Student: The target is an SH3 domain-containing protein from Streptomycetaceae.

Target sequence: MTFRSSRRFAIVAAATMALAGSLMTASPALAAPPQPYGTVVAEHGTYAYAHTLVGSQRLAFLHYGAEVGLHCEVVGETVDGNRIWYELRDRIGGRLAWTPARWMRNTGRVPACSA

Starting minibinder: GLEDVEVTVRDDGLSLLYRDKDGNVAFQFLRARNGDLKELEPERVEFEVENDTLFITVYDKNGNAVQFMLSPEQYALPQ

Backbone model:
Amino acid sequence: MTFRSSRRFAIVAAATMALAGSLMTASPALAAPPQPYGTVVAEHGTYAYAHTLVGSQRLAFLHYGAEVGLHCEVVGETVDGNRIWYELRDRIGGRLAWTPARWMRNTGRVPACSA
Amino acid sequence: GLEDVEVTVRDDGLSLLYRDKDGNVAFQFLRARNGDLKELEPERVEFEVENDTLFITVYDKNGNAVQFMLSPEQYALPQ
Repeated sequence: MTFRSSRRFAIVAAATMALAGSLMTASPALAAPPQPYGTVVAEHGTYAYAHTLVGSQRLAFLHYGAEVGLHCEVVGETVDGNRIWYELRDRIGGRLAWTPARWMRNTGRVPACSA
Repeated sequence: GLEDVEVTVRDDGLSLLYRDKDGNVAFQFLRARNGDLKELEPERVEFEVENDTLFITVYDKNGNAVQFMLSPEQYALPQ
């Protein structure tokens, strides 16, 4: 349950990569490729959805200019001629989240979710 | 103003889940600079708004801090 006037502070440490800092001090030359991000380029914004369907539950609104981490891409419902959907790197409300690639500009190659 | 903010600290930035003044649940990710959060073991997050700028400060148990600043445009608050 959410109150509109209260400020809530929740710290959820996704410490998976932080612990690897010392273990992943294997040379910077062995660093993984840069992780992709996407920026919302549609002035109307878009949504993060529960599935790769525009009719599926909207988990959150993504404002114009908002950035999100991208995990992978998959074929889903065609949106304005584009069949590609991105899985967000972050879960929203504990759920996997998806957004049409049509409204995003990514920073780099997004791997297939099946890879 | 931001309401009901939930922050998840990752080694490459902050995930923000918040409710805007129209009641919409919104999400965005704030990238950290090179490694600023990588060695930090977050314990506490504080929020402050000053002159319409949102400050988010992540503290670890030793009092080390990393601060993020967002303009109103970056958190897309309704006018």

Tutor: Every structure and binding outcome here is a prediction from a modeled interface, not a measurement.

Student: What happens with Pro42Ile and Val45Ile in the binder?

Tutor: Together they are predicted to leave binding about the same. Pro42, in a loop, only grazes the target's Ile11, and Val45, in strand 4, brushes Phe9 and Ile11. The pose shifts, and neither isoleucine finds a steady partner. The starting design remains the reference, the best so far against which each variant is compared.

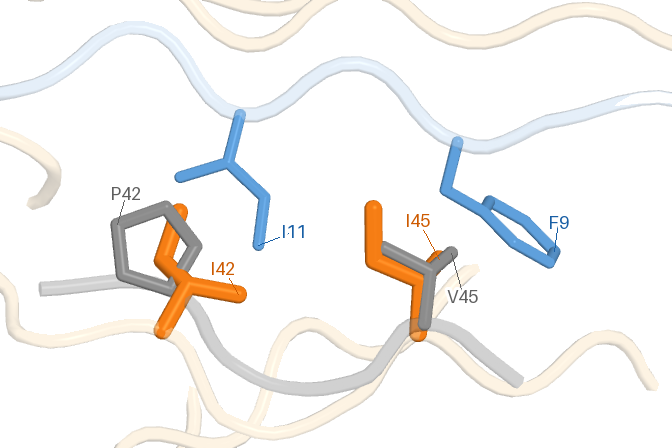
Pro42Ile and Val45Ile near target Phe9 and Ile11, with the old binder laid onto the new pose, old side chains gray, new ones orange and target residues blue. Throughout, dashed lines are the polar contacts of just the one model drawn; the text goes by what most predictions agree on, which may be fewer bonds.

Student: What about Glu6Asp with Gln28Asn?

Tutor: That pair is expected to hurt. Both substitutions shorten a side chain. In strand 1, Asp6 loses the faint contact Glu6 has with the target's Arg8 and Ala10. In strand 3, Asn28 turns a light touch into packing on target Ala66 and a hydrogen bond to the Glu67 backbone. But the pose moves and binder Phe29 comes off target Val68, which may outweigh the gain.

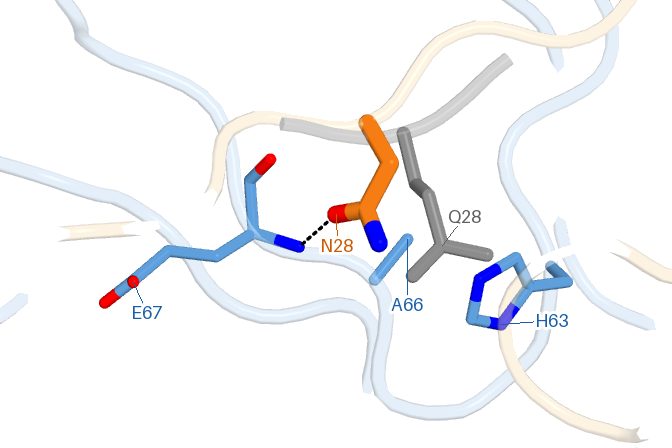
Gln28Asn beside target His63, Ala66 and Glu67.

Student: And Arg19Thr with Val25Gln?

Tutor: The computed effect is neutral. Position 19, in strand 2, has no steady target contact either way. In strand 3, Gln25 packs on the target's Ala60 and keeps the backbone hydrogen bond to Phe61, just as valine does. Such a bond needs the main chain in place, not any particular side chain.

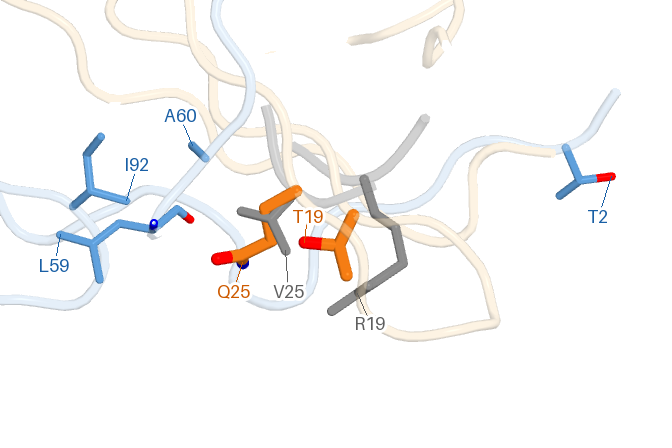
Val25Gln and Arg19Thr with target Thr2, Leu59, Ala60 and Ile92.

Student: How does Arg31Leu fare?

Tutor: It is predicted to diminish binding sharply. Arg31, in strand 3, packs on the target's Tyr37 and Glu67 and forms a salt bridge with that glutamate. Leucine is shorter and uncharged, so it cannot make the bridge, and the variant has no reliable placement on the target.

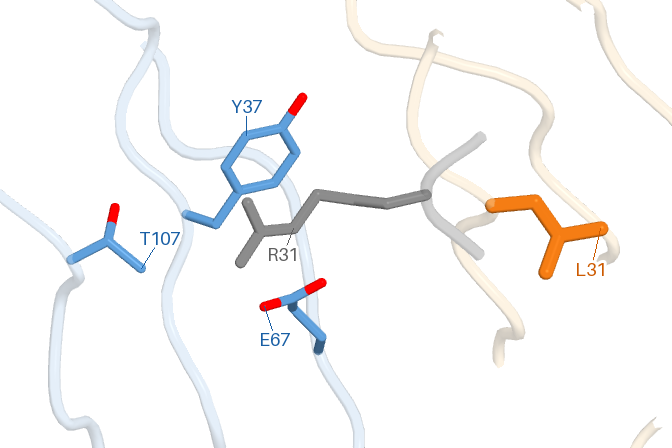
Arg31Leu laid onto the earlier design's pose, near target Tyr37, Glu67 and Thr107.

Student: What does Ala26Met do?

Tutor: Little change in binding is expected. Ala26, in strand 3, lightly touches the target's Ala60, Phe61 and His63. The longer methionine packs on Phe61 in a shifted pose, but an added contact need not bring a net gain.

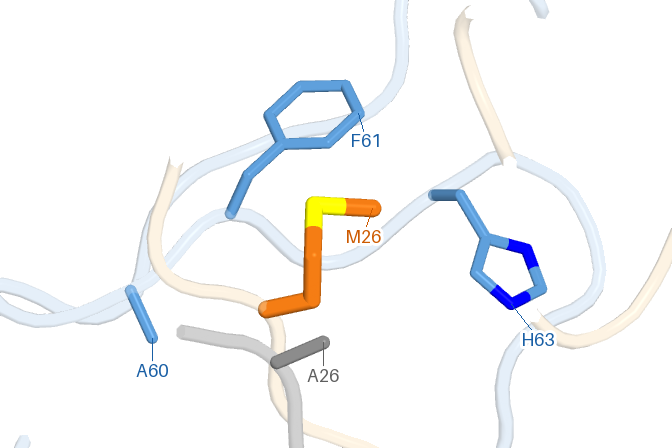
Ala26Met beside target Ala60, Phe61 and His63.

Student: And Ala26Val together with Glu3Asp?

Tutor: This variant is computed to be unfavorable. Val26 packs on the target's His63, while position 3, in strand 1, goes from brushing Ser5 and Ser6 to packing on Arg7. In the altered pose, binder Pro42 gains target Phe3, but binder Phe29 again leaves Val68. That loss may matter, though neither substitution can be singled out.

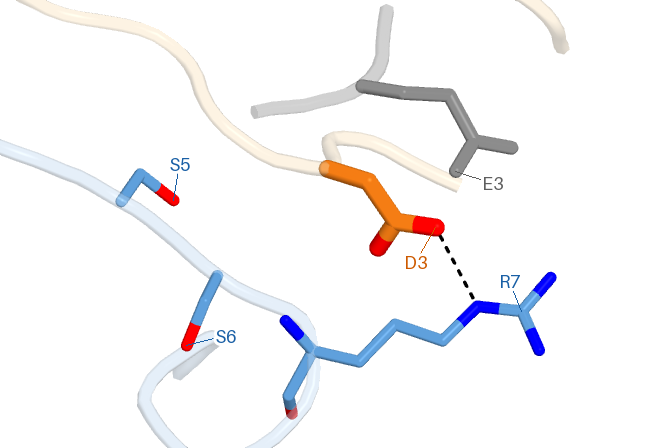
Glu3Asp near target Ser5, Ser6 and Arg7, with the old binder laid onto the new pose.

Student: What is the prediction for Ser15Lys?

Tutor: It is expected to hurt. Ser15, in strand 2, hydrogen-bonds to Asp90 in a target loop. Lysine might seem a natural partner for aspartate, yet it only packs against it and bonds to the backbone of Arg91 instead. Binder Tyr18 also gains a hydrogen bond to target His63. The short serine probably suits the distance to Asp90 better.

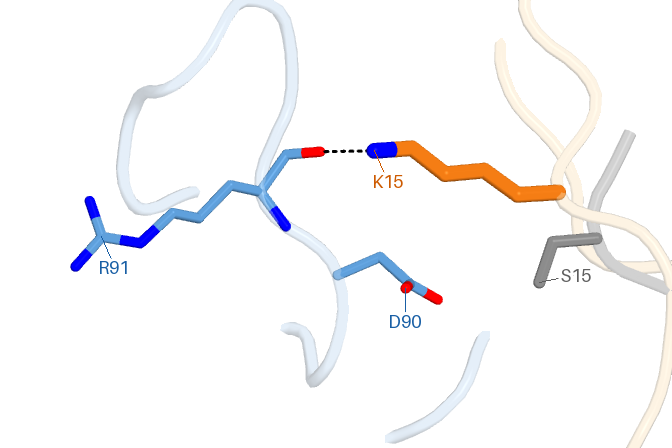
Ser15Lys with target Asp90 and Arg91.

Student: What about Phe47Tyr?

Tutor: It is computed to make no real difference. Phe47, in strand 4, has no steady target contact. Tyrosine adds a hydroxyl and the pose shifts, but the residue merely skims the target's Arg8.

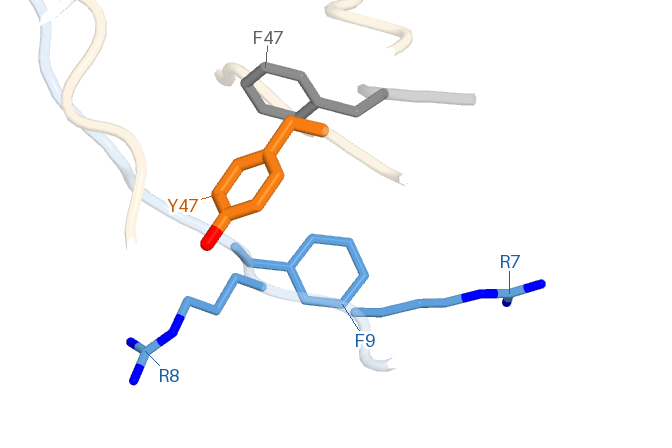
Phe47Tyr near target Arg7, Arg8 and Phe9.

Student: And its neighbor, with Glu48Arg?

Tutor: That substitution is predicted to boost binding. It reverses a charge in strand 4, yet neither side chain has a steady target contact, so direct interactions do not explain the result. Arg48 is carried forward in the new reference.

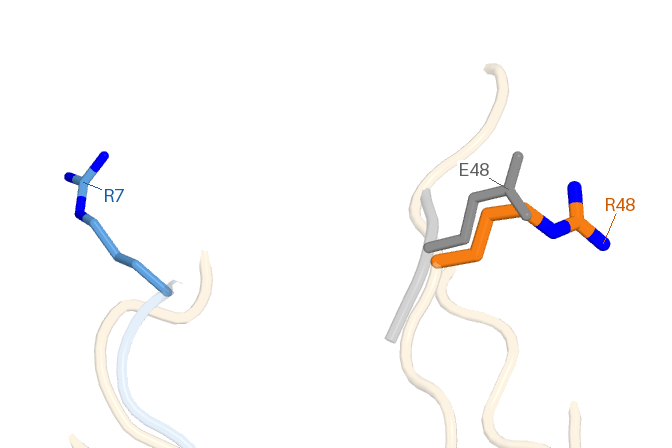
Glu48Arg with target Arg7.

Student: What comes of Arg10Ala with Arg44Asn?

Tutor: They are computed to be strongly unfavorable. Alanine removes the salt bridge from Arg10, in strand 1, to the target's Asp90. In strand 4, Asn44 loses a slight touch on target Phe3. As the pose changes, binder Val7 gains a backbone bond to Arg7 and Ala26 packs on Phe61. However, binder Phe29, Val45 and Phe47 lose their packing on Val68, Phe3 and Ser5, respectively. The missing bridge is a plausible cause, but it is not isolated.

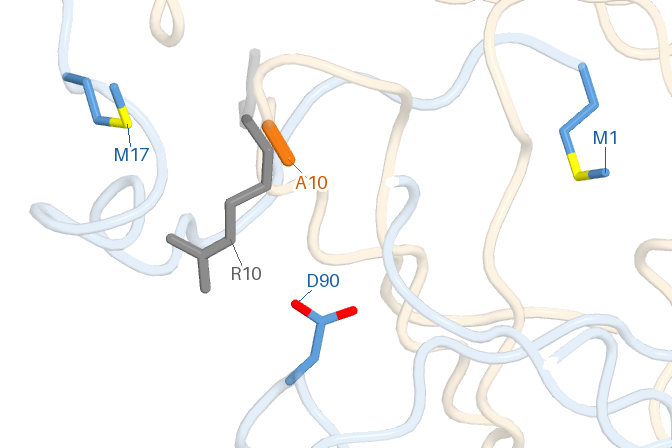
Arg10Ala with target Met1, Met17 and Asp90.

Student: How about Arg31Trp?

Tutor: A large drop in binding is predicted. Tryptophan packs on the target's Pro33, Glu67 and Gly69, but gives up the salt bridge and the contact with Tyr37. The pose shifts, binder Asp12 loses its hydrogen bond to Tyr37, and binder Phe29 leaves both Tyr37 and Val68. Bulk seems a poor replacement for arginine's charge and flexible reach.

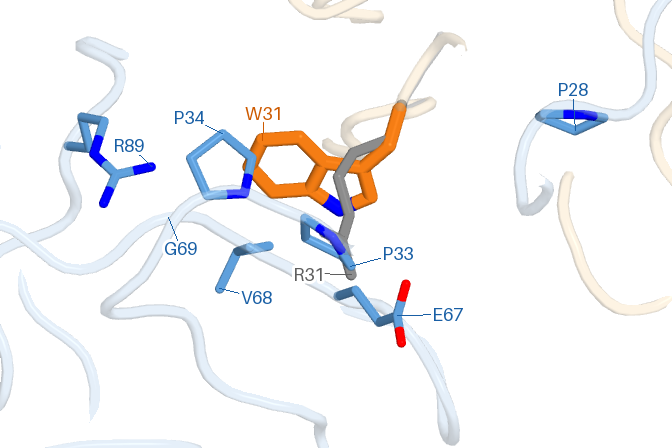
Arg31Trp near target Pro33, Glu67, Val68 and Gly69, with the old binder laid onto the new pose.

Student: What if Phe47Tyr is combined with Leu77Phe?

Tutor: The combination is expected to help. In the current reference, Phe47 packs on the target's Ser5, and tyrosine does likewise. Loop residue 77 trades packing on target Phe61 for a glancing contact with His63. The gains appear elsewhere in the shifted pose: binder Tyr18 hydrogen-bonds to His63, Ala26 packs on Phe61, and Gln28 packs on Ala66. Phe47Tyr was neutral before Arg48 was present, but that does not establish that Phe77 deserves the credit. Both join the reference.

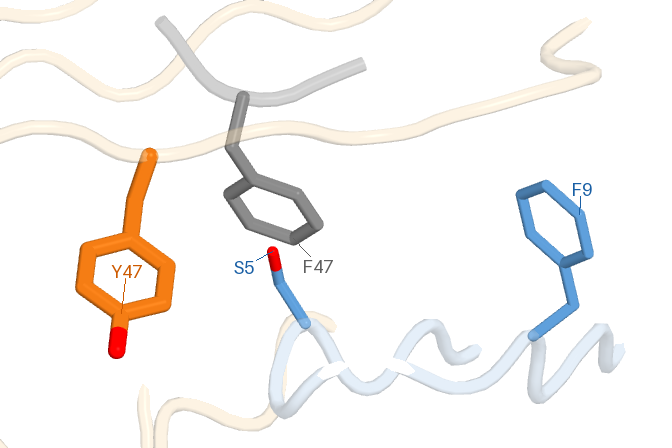
Phe47Tyr with target Ser5 and Phe9.

Student: What does Arg10Tyr do?

Tutor: It is predicted to diminish binding greatly. Tyrosine lacks the positive charge for Arg10's salt bridge with the target's Asp90. No dependable pose emerges, so there are no new contacts to interpret.

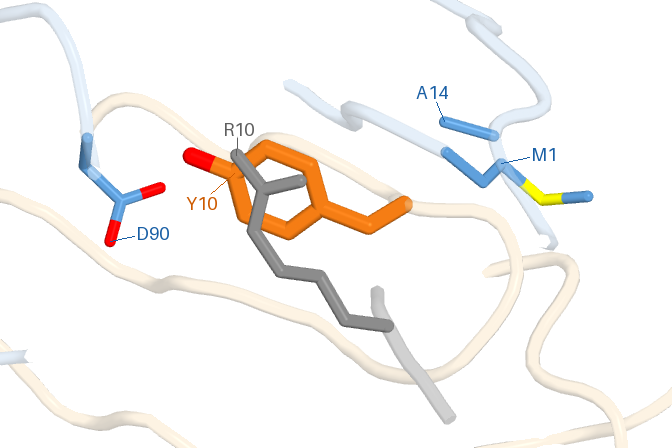
Arg10Tyr laid onto the earlier design's pose, near target Met1, Ala14 and Asp90.

Student: And Val5Phe with Arg31Tyr?

Tutor: These are expected to hurt badly. In the reference, Val5 in strand 1 makes a backbone hydrogen bond with the target's Ser5, while Arg31 holds Tyr37 and Glu67. The variant cannot be placed with confidence. Losing the Glu67 bridge fits the other results at position 31, though Phe5 may contribute too.

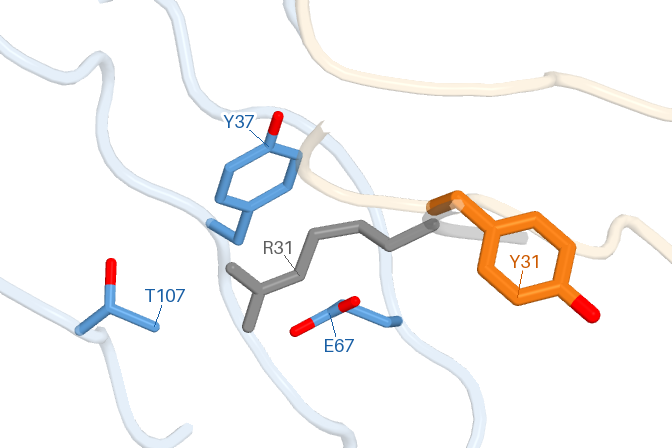
Arg31Tyr laid onto the earlier design's pose, near target Tyr37, Glu67 and Thr107.

Student: What about Arg31Met?

Tutor: It too is computed to be highly unfavorable, with no trustworthy pose. Methionine is long and flexible like arginine, but cannot form a salt bridge with the target's Glu67. Leucine, tryptophan and tyrosine share that lack, which suggests the charged tip is what matters.

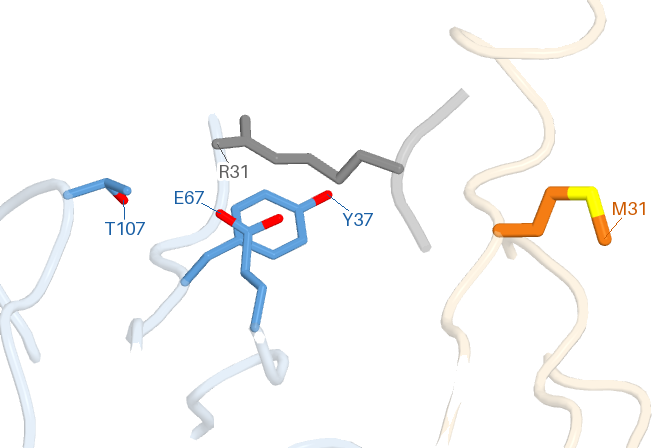
Arg31Met laid onto the earlier design's pose, near target Tyr37, Glu67 and Thr107.

Student: How does Val25Leu compare?

Tutor: Binding is predicted to diminish. Leu25 keeps the backbone bond to the target's Phe61 but stops packing on Ala60. The pose moves, and binder Glu6 loses its salt bridge with Arg4, Tyr18 its bond to His63, and Ala26 its packing on Phe61. Since glutamine was tolerated in the starting design, the trouble may be leucine's branching pattern more than its size.

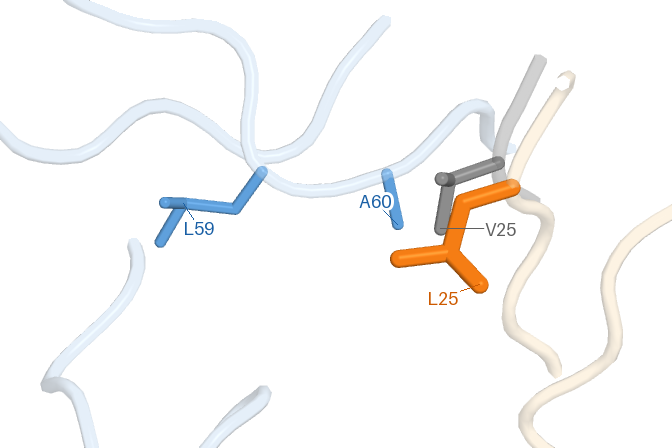
Val25Leu beside target Leu59 and Ala60.

Student: What happens with Glu6Ser and Tyr18Phe?

Tutor: The pair is expected to hurt severely. Glu6 packs on the target's Thr2 and forms a salt bridge with Arg4, while Tyr18, in strand 2, hydrogen-bonds to His63. Serine removes the charge and phenylalanine the hydroxyl, and the model finds no convincing pose. Either loss, or both, could be responsible.

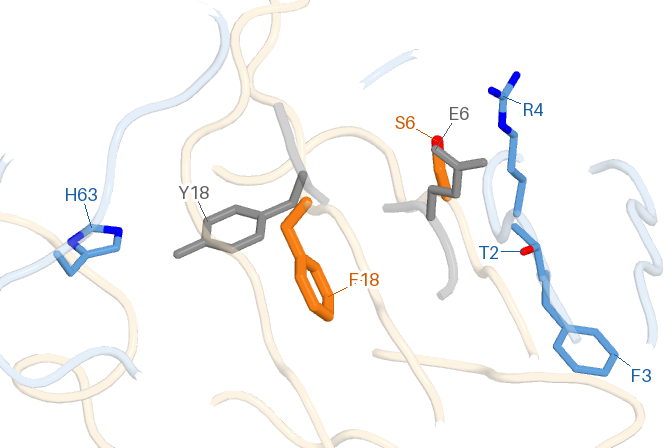
Glu6Ser and Tyr18Phe laid onto the earlier design's pose, near target Thr2, Phe3, Arg4 and His63.

Student: And Val9Leu?

Tutor: Predicted binding stays about level. Val9, in strand 1, packs on the target's Phe3 and makes a backbone bond with Met1, and leucine keeps neither. In the shifted pose, binder Glu6 leaves Thr2, Leu17 leaves Ile92, and Tyr18 leaves His63. Meanwhile, binder Gln28 and the Gln74 backbone hydrogen-bond to His63, and Ala76 packs on it. The gains and losses may roughly cancel.

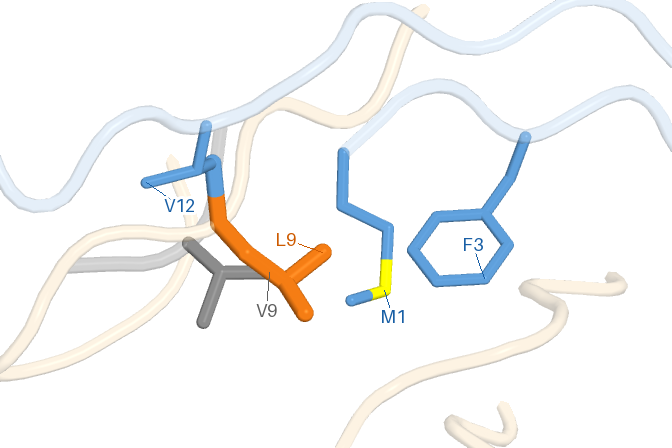
Val9Leu with target Met1, Phe3 and Val12.

Student: What about Arg10Tyr together with Lys38Ala?

Tutor: This variant is predicted to boost binding, and it becomes the reference. Tyr10 replaces the salt bridge to the target's Asp90 with a hydrogen bond. Position 38, in a loop, has no steady target contact before or after. The pose shifts so that binder Gln28, the Gln74 backbone and Ala76 engage His63 in place of Tyr18 and the Tyr75 backbone, while Gln28 leaves Ala66. Arg10Tyr alone fares very poorly on the same reference, so Lys38Ala makes the difference in this pairing, although its contacts do not show why.

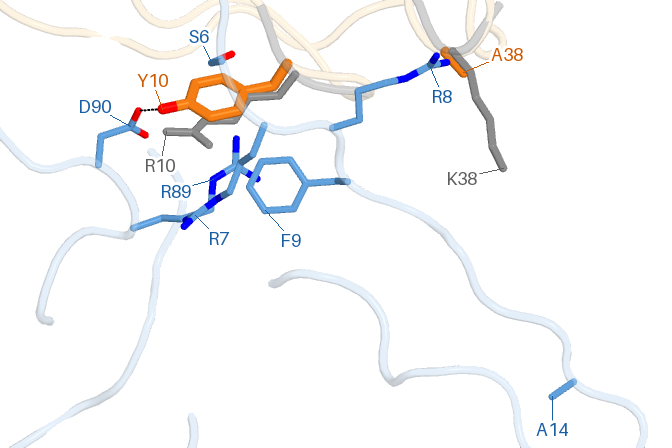
Arg10Tyr and Lys38Ala with target Ser6, Arg7, Arg8, Phe9, Ala14, Arg89 and Asp90.

Student: Which design is best overall?

Tutor: That last variant, which carries Arg10Tyr, Lys38Ala, Phe47Tyr, Glu48Arg and Leu77Phe. It is predicted to bind far better than the starting design, and its interface is modeled with confidence.

Final sequence: GLEDVEVTVYDDGLSLLYRDKDGNVAFQFLRARNGDLAELEPERVEYRVENDTLFITVYDKNGNAVQFMLSPEQYAFPQ

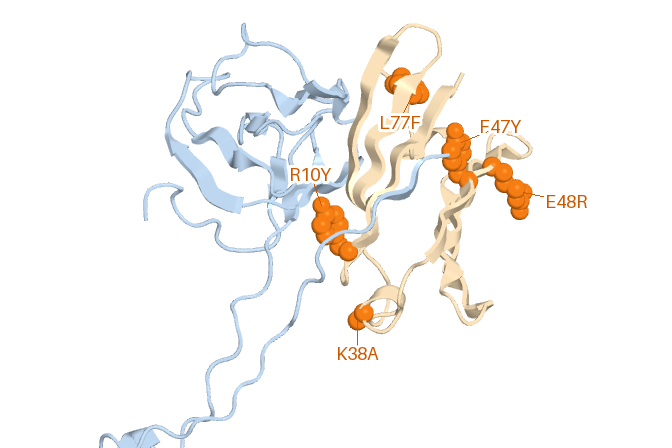
The whole final complex, with the target pale blue, the binder pale orange and side chains that differ from the start as orange spheres.

Student: So what does this target want from a binder?

Tutor: The predictions favor a binder strand that pairs with the target's backbone, through positions 25 and 27 at Phe61 and position 29 at Glu67. Aromatic side chains line that strand: Phe27 packs on the target's Leu62, Val68, Asp90 and Ile92, and Phe29 on Tyr37, Val68 and Arg89. Neither was substituted, but several variants with weaker predicted binding pull Phe29 off Val68. The clearest preference is for arginine at 31, lying against Tyr37 and bridging to Glu67.

The target's Arg89 and Asp90 favor polar partners: Asp12 for the arginine, and for the aspartate a short Ser15 plus either Arg10 or, alongside Ala38, Tyr10. At the edges, binder Val9, Pro42 and Val45 offer nonpolar packing to target Phe3, while Gln28 and the loop around positions 74 to 78 meet His63 and Phe61.

The predictions argue against hydrophobic or aromatic residues at 31, lysine at 15, leucine at 25, and removing the Glu6 charge and Tyr18 hydroxyl together. They also favor judging substitutions in combination and by the whole pose, since a new local contact can come with losses elsewhere, and positions with no steady target contact, such as 38 and 48, can still change predicted binding.